# Side-chain preferences of a nanobody directed against a TerB-C domain

A glutamate in a short loop, just ahead of a helix carrying further acidic side chains, was the most distinctive residue of the site examined here. It belonged to a TerB-C domain-containing protein from Gammaproteobacteria, and the sequence used may represent a single domain of that protein. The binder was a nanobody (VHH) of 120 residues.

Target sequence: MKNYPSLRNLLISIFSVDVGLEESDEIAALDSVLNDPVQRADIEDELRQLFQDSSISWSDLLENDEYVVYPADDEVDAKEYVVESLWNRVFPNEKVP

Starting nanobody sequence: EVQLVESGGGVVQPGGSLRLSCAASGFTFSFRTMSWVRQAPGKGPEWVSSIRRFGGETYYADSVKGRFTISRDNSKNTLYLQMNSLRPEDTALYYCARELPYGPGEFDKSSQGTLVTVSS

The predicted pose of the binder on its target:
């Protein structure tokens, strides 16, 4: 996660259990962040890098010592969560890499 | 392994009540939106009700509003459907299903179902 500081901040401040938002409120909060062009550009760059990074664990991204976002069934389930919660919302007109 | 096991079906007279239960295991139940779906003989599946993760908002098909109540107990990993004022057209196989995150109406796991028969 050291290579993905903007994504880490989104996961902690919007999506984590400690924040306690329902899915519709998470979407609204993400939209608010994406209205800032600088934050959007950083998030876009990090998402593209993340989906090309063969060394990451999708499950650890979502559940680790720092936060719990989504305790996935397996890596496939974890990746699908990131696709639905982030990729498809940030890049609605692009296919997942 | 993810398992959903339902119970509580049976035969009841019109106007009667039943309570269905769905016991979940193998996943973190509280993080998933859960639904009840029914299938009458010779018909396709019909969505009945959903309850959002953490015991949040509830939703109902128009055909059951005011008569059915969905609930969950996250400490027991159990989903419930209280069915009141039952009618013959409620006769169906009822099963519980786990929804995909951010995918309403899309399910990745289902139980086998429990038969509810409403007849005089």
């Amino acid at each position: 996660m050291k290579n993905y500081p903007s994504l880490r901040n989104l996961l902690i401040s919007i999506f984590s259990v400690d924040v306690g938002l329902e899915e519709s409120d998470e979407i609204a909060a993400l939209d608010s962040v994406l209205n800032d062009p600088v934050q959007r550009a950083d998030i876009e760059d990090e998402l593209r890098q993340l989906f090309q990074d063969s060394s990451i664990s999708w499950s650890d991204l979502l559940e680790n010592d720092e936060y719990v976002v989504y305790p996935a069934d397996d890596e496939v389930d974890a990746k699908e969560y990131v696709v639905e919660s982030l990729w498809n919302r940030v890049f609605p007109n692009e296919k997942v890499p | 392994e993810v398992q959903l096991v339902e119970s509580g079906g049976g035969v009841v007279q019109p106007g009667g009540s039943l309570r269905l239960s769905c016991a979940a295991s193998g996943f973190t139940f509280s993080f998933r939106t859960m639904s009840w779906v029914r299938q009458a003989p010779g018909k396709g599946p019909e969505w009945v009700s959903s309850i959002r993760r953490f015991g949040g908002e509830t939703y109902y098909a128009d055909s059951v509003k005011g008569r059915f109540t969905i609930s969950r107990d996250n400490s027991k990993n159990t989903l419930y459907l209280q069915m009141n004022s039952l009618r013959p057209e409620d006769t169906a196989l009822y099963y519980c299903a786990r929804e995909l995150p951010y995918g309403p109406g899309e399910f990745d796991k289902s139980s086998q179902g429990t038969l509810v028969t409403v007849s005089s």

All structures were generated computationally and all effects on binding were predicted from those models, so neither was measured. Residues were numbered sequentially along each chain, without an antibody numbering scheme. Each design was made from, and compared with, the best one so far, called the working design.

Design 1. Predicted binding of the target deteriorated after S30R. The nanobody could not be placed reliably on the target with either serine or arginine at this position in its first binding loop, so no contacts were available to explain the decline. The starting sequence remained the working design.

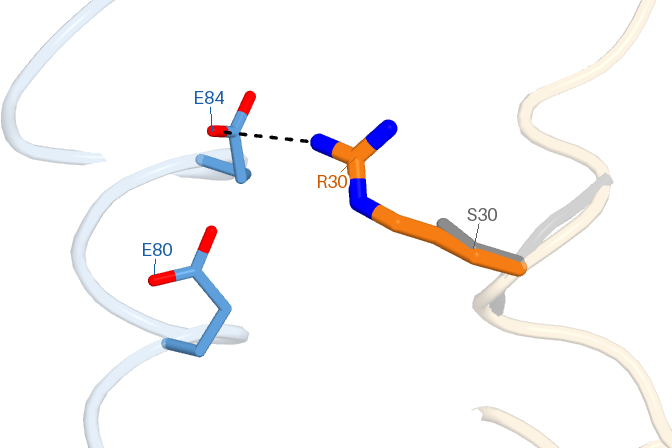
S30R is shown near target Glu80 and Glu84, with the old binder laid onto the new pose, the old side chain in gray, the new one in orange and target residues in blue. The close-ups each come from a single predicted structure, whose polar contacts are dashed; some don't hold up in repeat predictions, and the text doesn't count them.

Design 2. Together, R52S and L100R greatly strengthened the predicted interaction. A well-defined binding mode emerged, in which Ser52 in the nanobody's second binding loop hydrogen-bonded to target Glu22, the loop glutamate, and Arg100 in its third loop formed a salt bridge with target Glu80. A small hydroxyl group may have fitted where arginine was too bulky, while the new arginine met a complementary charge, but the two effects were not separated. Both mutations were carried forward.

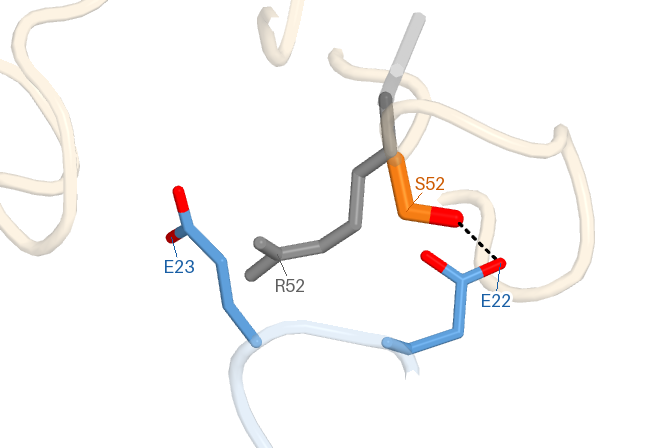
R52S is shown with target Glu22 and Glu23.

Design 3. R98N rendered the modelled binder far less sticky toward the target. Arg98, at the base of the nanobody's third loop, had formed a salt bridge with target Asp73, whereas the asparagine variant had no dependable placement. The shorter, neutral side chain probably could not replace that charge pairing, and it may also have supported the loop less well. Arg98 was retained.

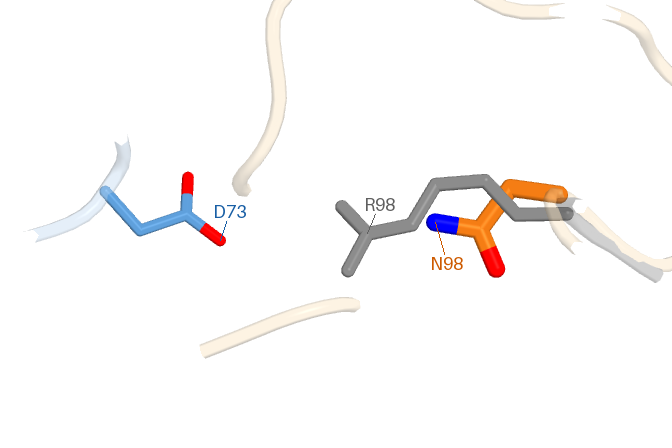
R98N is shown with target Asp73, the variant being laid onto the earlier design's pose.

Design 4. In the variant carrying R53H and R100Y, engagement with the target was predicted to fade sharply. Binder Arg53 had hydrogen-bonded to the backbone of target Leu21, rested against Glu23 and formed a salt bridge with Glu26, while binder Arg100 had paired with target Glu80. With both replaced, the complex could no longer be modelled with confidence. Loss of positive charge facing an acidic surface was a plausible cause, and neither mutation was kept.

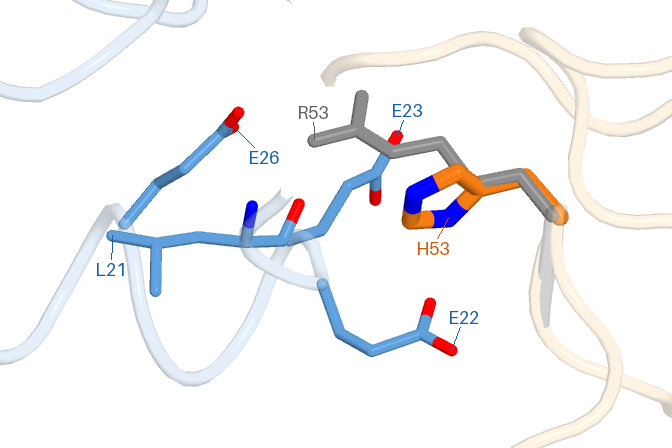
R53H is shown with target Leu21, Glu22, Glu23 and Glu26, the variant being laid onto the earlier design's pose.

Design 5. Computed binding improved after F54L and Y102F. Binder Phe54 had lain across target Gly20, Leu21 and Glu22; Leu54 touched only Glu22, but its backbone and that of binder Gly55 now hydrogen-bonded to that glutamate. Binder Phe102 gave up the tyrosine's hydrogen bonds to target Glu26 and Tyr81, kept the backbone bond to Glu23 and the packing against Glu23, Ile27, Tyr81, Glu84 and Ser85, and also reached Phe15. This partly hydrophobic pocket may have preferred a ring without a hydroxyl, although either mutation could have supplied the gain. The salt bridge from binder Arg98 to target Asp73 disappeared, suggesting that it was not the whole explanation for design 3. Both mutations entered the working design.

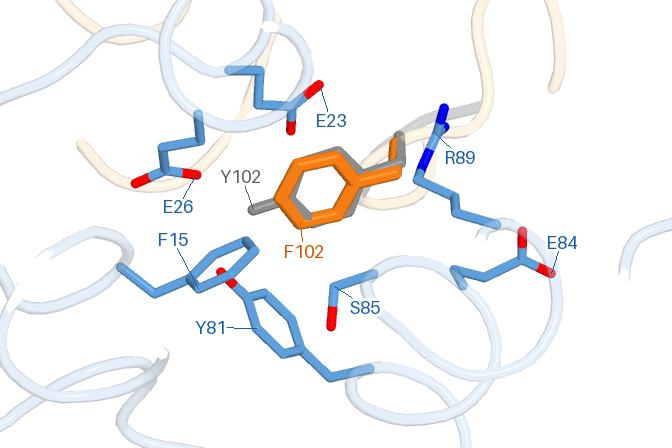
Y102F is shown among target Phe15, Glu23, Glu26, Tyr81, Glu84, Ser85 and Arg89.

Design 6. The effect of P101F was to weaken the predicted interaction. Pro101, in the nanobody's third loop, had rested on target Tyr70 and Tyr81, and phenylalanine kept these contacts while extending to Glu84. Elsewhere, however, binder Arg32 lost its hydrogen bond to target Tyr70, and binder Arg53 no longer lay against target Glu23. The larger ring, or the loss of proline's rigidity, may have shifted the neighbouring loops. Proline was retained.

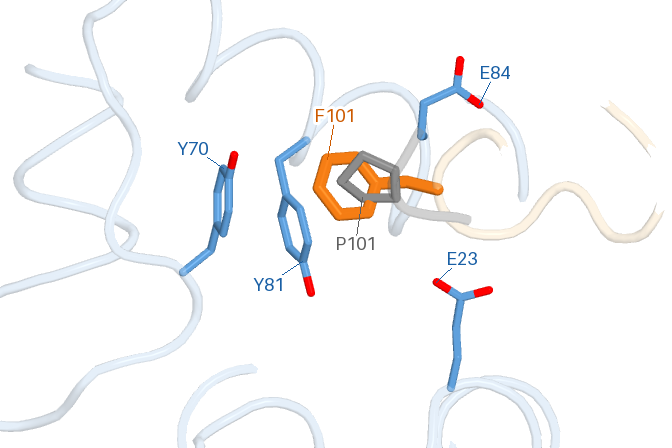
P101F is shown with target Glu23, Tyr70, Tyr81 and Glu84.

Design 7. R32W and T33K left the binder with much lower predicted affinity. In the nanobody's first loop, Trp32 lay against target Tyr70 without the hydrogen bond that arginine had made. Binder Thr33 had only grazed target Glu23, and Lys33 found no stable partner. A new salt bridge from binder Arg100 to target Asp77 evidently did not compensate. The lost hydrogen bond and added bulk may both have contributed, although the contacts hardly accounted for so large a decline. The pair was discarded.

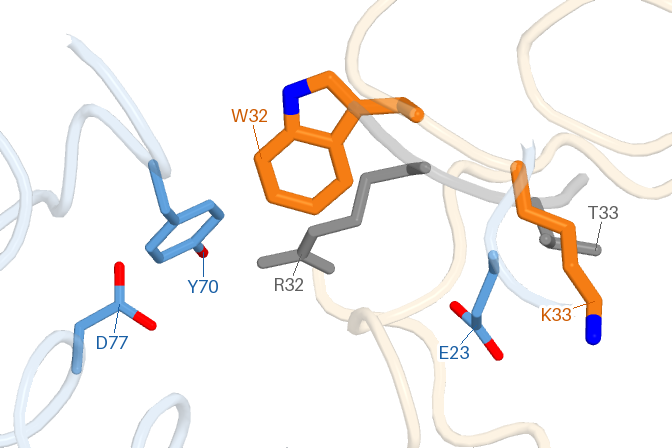
R32W and T33K are shown with target Glu23, Tyr70 and Asp77.

Design 8. The G103L variant's engagement with the target was predicted to intensify. Gly103, in the nanobody's third loop, had made no persistent contact, whereas leucine packed against target Glu84, and the salt bridge between binder Arg98 and target Asp73 returned. Glutamate has a nonpolar stretch beneath its charged tip, which probably offered leucine a suitable surface, and replacing glycine may also have steadied the loop. The mutation was carried forward.

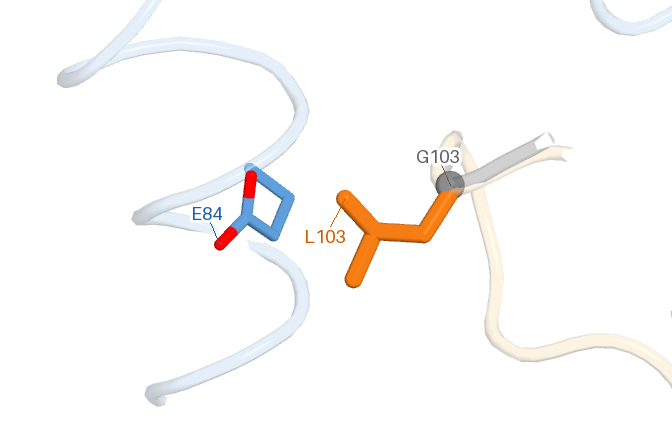
G103L is shown with target Glu84.

Design 9. Modelled binding deteriorated after F31Y and E57Q. Phe31, in the nanobody's first loop, had occupied a hydrophobic patch formed by target Val17, Val68, Val69, Tyr70 and Pro71, and tyrosine lost touch with Val68 and Val69. In the nanobody's second loop, Gln57 preserved the hydrogen bond that Glu57 had made to target Ser24. The contacts thus pointed to a poorly accommodated hydroxyl, though an effect of the charge change could not be excluded. Neither mutation was kept.

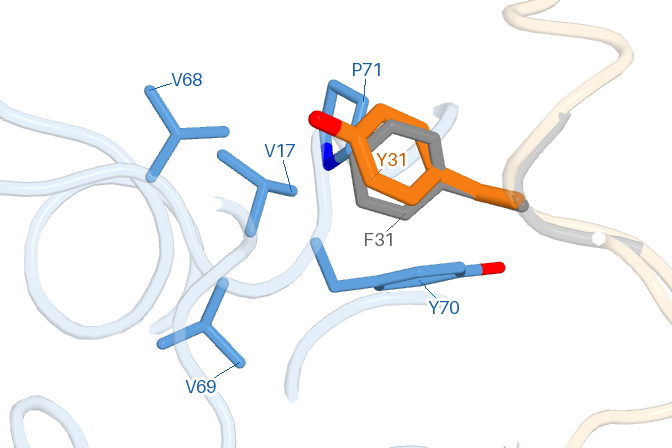
F31Y is shown with target Val17, Val68, Val69, Tyr70 and Pro71.

Design 10. The combination of T28S and R100L left the predicted interaction essentially unchanged. Binder Thr28 had packed against target Pro71, which serine only brushed, and binder Leu100 made no lasting contact in place of the salt bridge to target Glu80. Unless the mutations offset each other, neither contact contributed much in this background. That hinted, without proving it, that R52S had been the more important change in design 2. The working design stayed as it was.

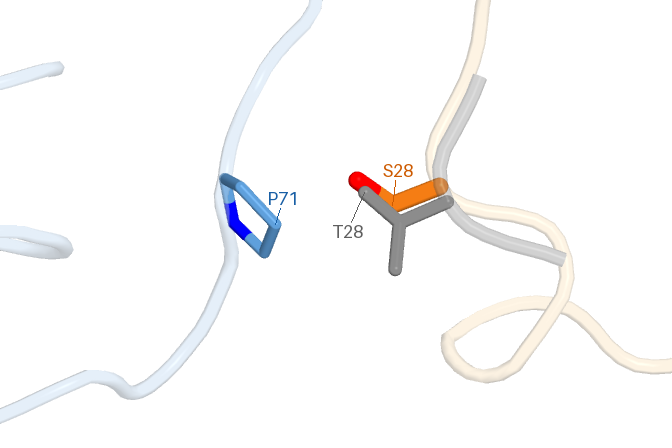
T28S is shown with target Pro71.

Design 11. L54K and G56K made the modelled binder less sticky toward the target. Both positions in the nanobody's second loop kept their backbone hydrogen bonds to target Glu22, and both lysines lay against it, with Lys54 also reaching target Gly20. Neither formed a salt bridge, however. The contacts did not explain the decline, although partly burying unpaired charges or losing a glycine in a turn could have been costly. The mutations were dropped.

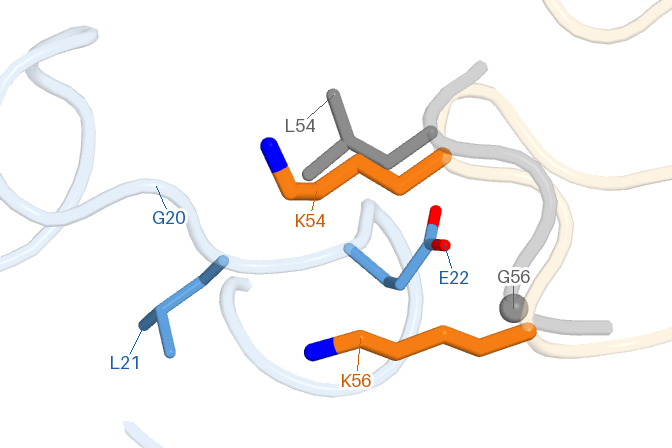
L54K and G56K are shown with target Gly20, Leu21 and Glu22.

Design 12. On its own, L54V weakened the computed interaction. Valine still touched target Glu22, but the backbone hydrogen bonds to that residue from binder positions 54 and 55 were lost. Because valine branches closer to the main chain than leucine does, it may have disfavoured the loop shape that presented those groups. Leu54 was retained.

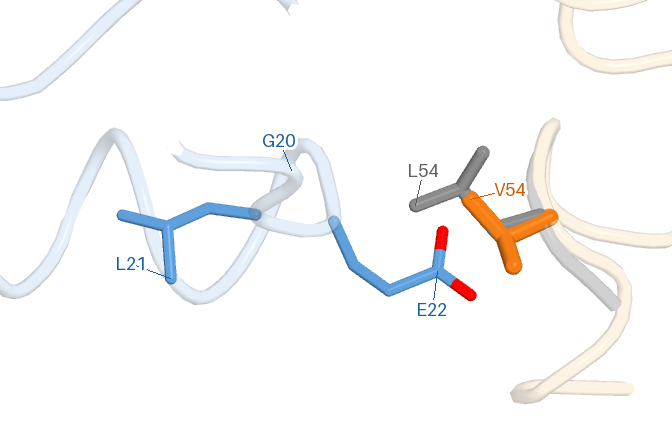
L54V is shown with target Gly20, Leu21 and Glu22.

Design 13. With R53N and F102M, engagement with the target was expected to fall steeply. Binder Asn53 made only a glancing contact with target Glu22, in place of arginine's interactions with Leu21, Glu23 and Glu26. Binder Met102 preserved most of the phenylalanine's contacts but not that with target Tyr81, and binder Gly55 lost its backbone bond to target Glu22. The losses at position 53 appeared the more serious, though the mutations were not tested apart. Neither was carried forward.

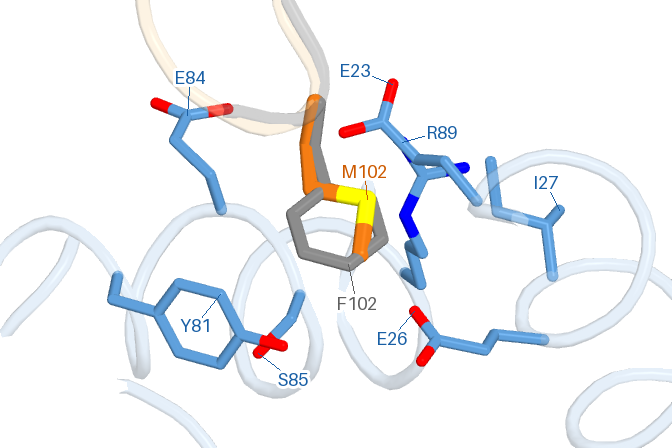
F102M is shown among target Glu23, Glu26, Ile27, Tyr81, Glu84, Ser85 and Arg89.

Design 14. Predicted binding declined after G56K and P101V. Binder Lys56 kept the backbone bond to target Glu22 and added packing against it, while binder Val101 touched target Tyr70 and Tyr81 as proline had. Binder Phe102 even gained a backbone hydrogen bond to target Arg89, so the contacts offered no explanation. Glycine and proline have unusual backbone preferences, and the cost may have lain in loop shape. The working design was unchanged.

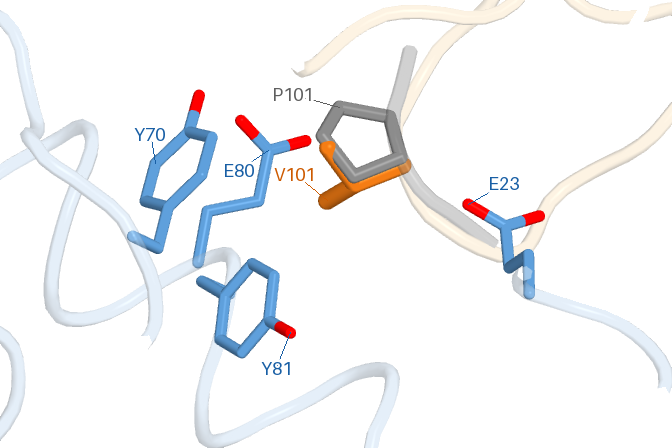
P101V is shown with target Glu23, Tyr70, Glu80 and Tyr81.

Design 15. R53L and L103H greatly loosened the binder's predicted hold on the target. Binder Leu53 kept none of arginine's contacts with target Leu21, Glu23 and Glu26, whereas binder His103 still lay against target Glu84 and added a hydrogen bond to it. Binder Ser52 and Leu54 lost their hydrogen bonds to target Glu22, and binder Phe31 parted from target Val69. Every design that replaced Arg53 had fared far worse, which suggested an anchoring role, although each had carried a second mutation. This pair was also discarded.

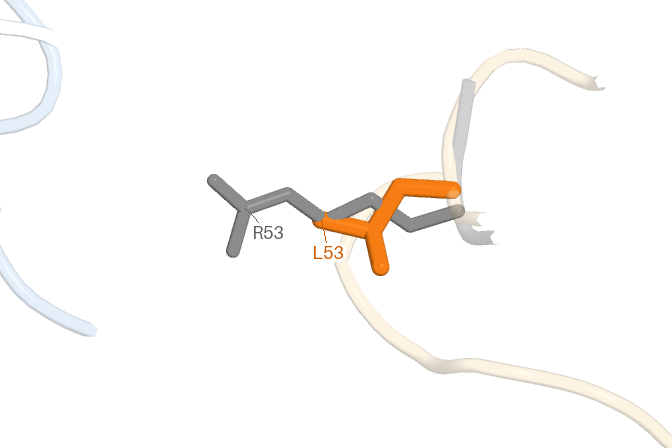
R53L is shown with the old binder laid onto the new pose, no target residue being close enough to draw.

Design 16. The G55K variant's engagement with the target was predicted to remain about steady. Binder Lys55 exchanged glycine's backbone bond to target Glu22 for packing against that residue and a hydrogen bond to the backbone of target Gly20, and binder Arg32 gained packing against target Tyr70. Conversely, binder Phe31 left target Val69 and Tyr70, binder Leu54 lost its backbone bond to target Glu22, and binder Asp108 approached the like-charged target Asp77. Gains and losses appeared to cancel, and the mutation was not adopted.

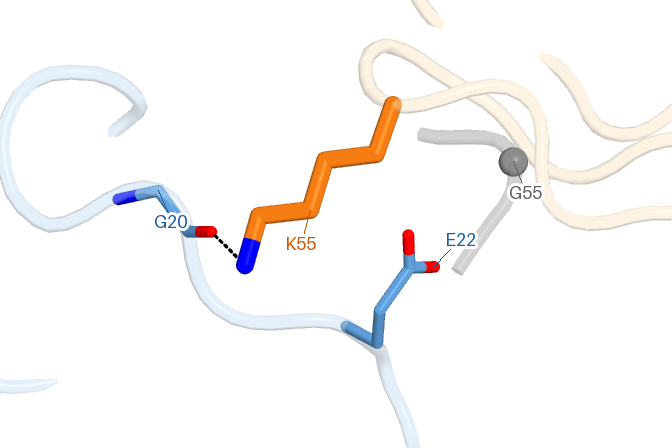
G55K is shown with target Gly20 and Glu22.

The best design overall was design 8, which carried R52S, F54L, L100R, Y102F and G103L. It was predicted to bind far better than the starting nanobody, and its interface was modelled with confidence.

Final nanobody sequence: EVQLVESGGGVVQPGGSLRLSCAASGFTFSFRTMSWVRQAPGKGPEWVSSISRLGGETYYADSVKGRFTISRDNSKNTLYLQMNSLRPEDTALYYCARERPFLPGEFDKSSQGTLVTVSS

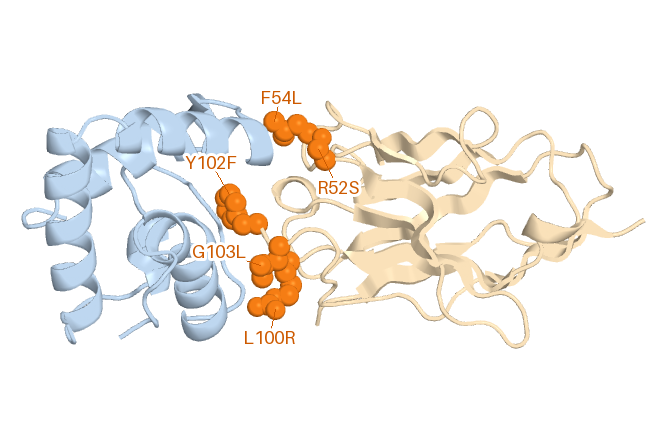
The whole final complex is shown with the target in pale blue, the binder in pale orange and the side chains that differ from the start as orange spheres.

Taken together, the predictions favored a binder that met the target's acidic loop and adjoining helix with precisely placed polar groups. Binder Ser52 and the backbone of Leu54, Gly55 and Gly56 held target Glu22, while a long, positive side chain, binder Arg53, reached target Glu26 and the Leu21 backbone. Arginine was also preferred at binder position 98, facing target Asp73, and less certainly at position 32, facing target Tyr70. The charge at binder position 100 appeared dispensable, and position 55 tolerated lysine.

For the remaining surface, the predictions favored nonpolar side chains: binder Phe31 on the target patch around Val68 and Val69, binder Pro101 against target Tyr70 and Tyr81, binder Phe102 in the pocket lined by target Phe15, Ile27 and Tyr81, and binder Leu103 over target Glu84. On the binder, they argued against replacing Arg53, Arg98 or Pro101 and against valine at position 54. Paired mutations also cast doubt on arginine at 52, ring hydroxyls at 31 and 102, and lysine at 33, 54 or 56. Although the site was acidic, no design that added a lysine improved predicted binding, so positive charge seemed useful only where it could reach a specific partner.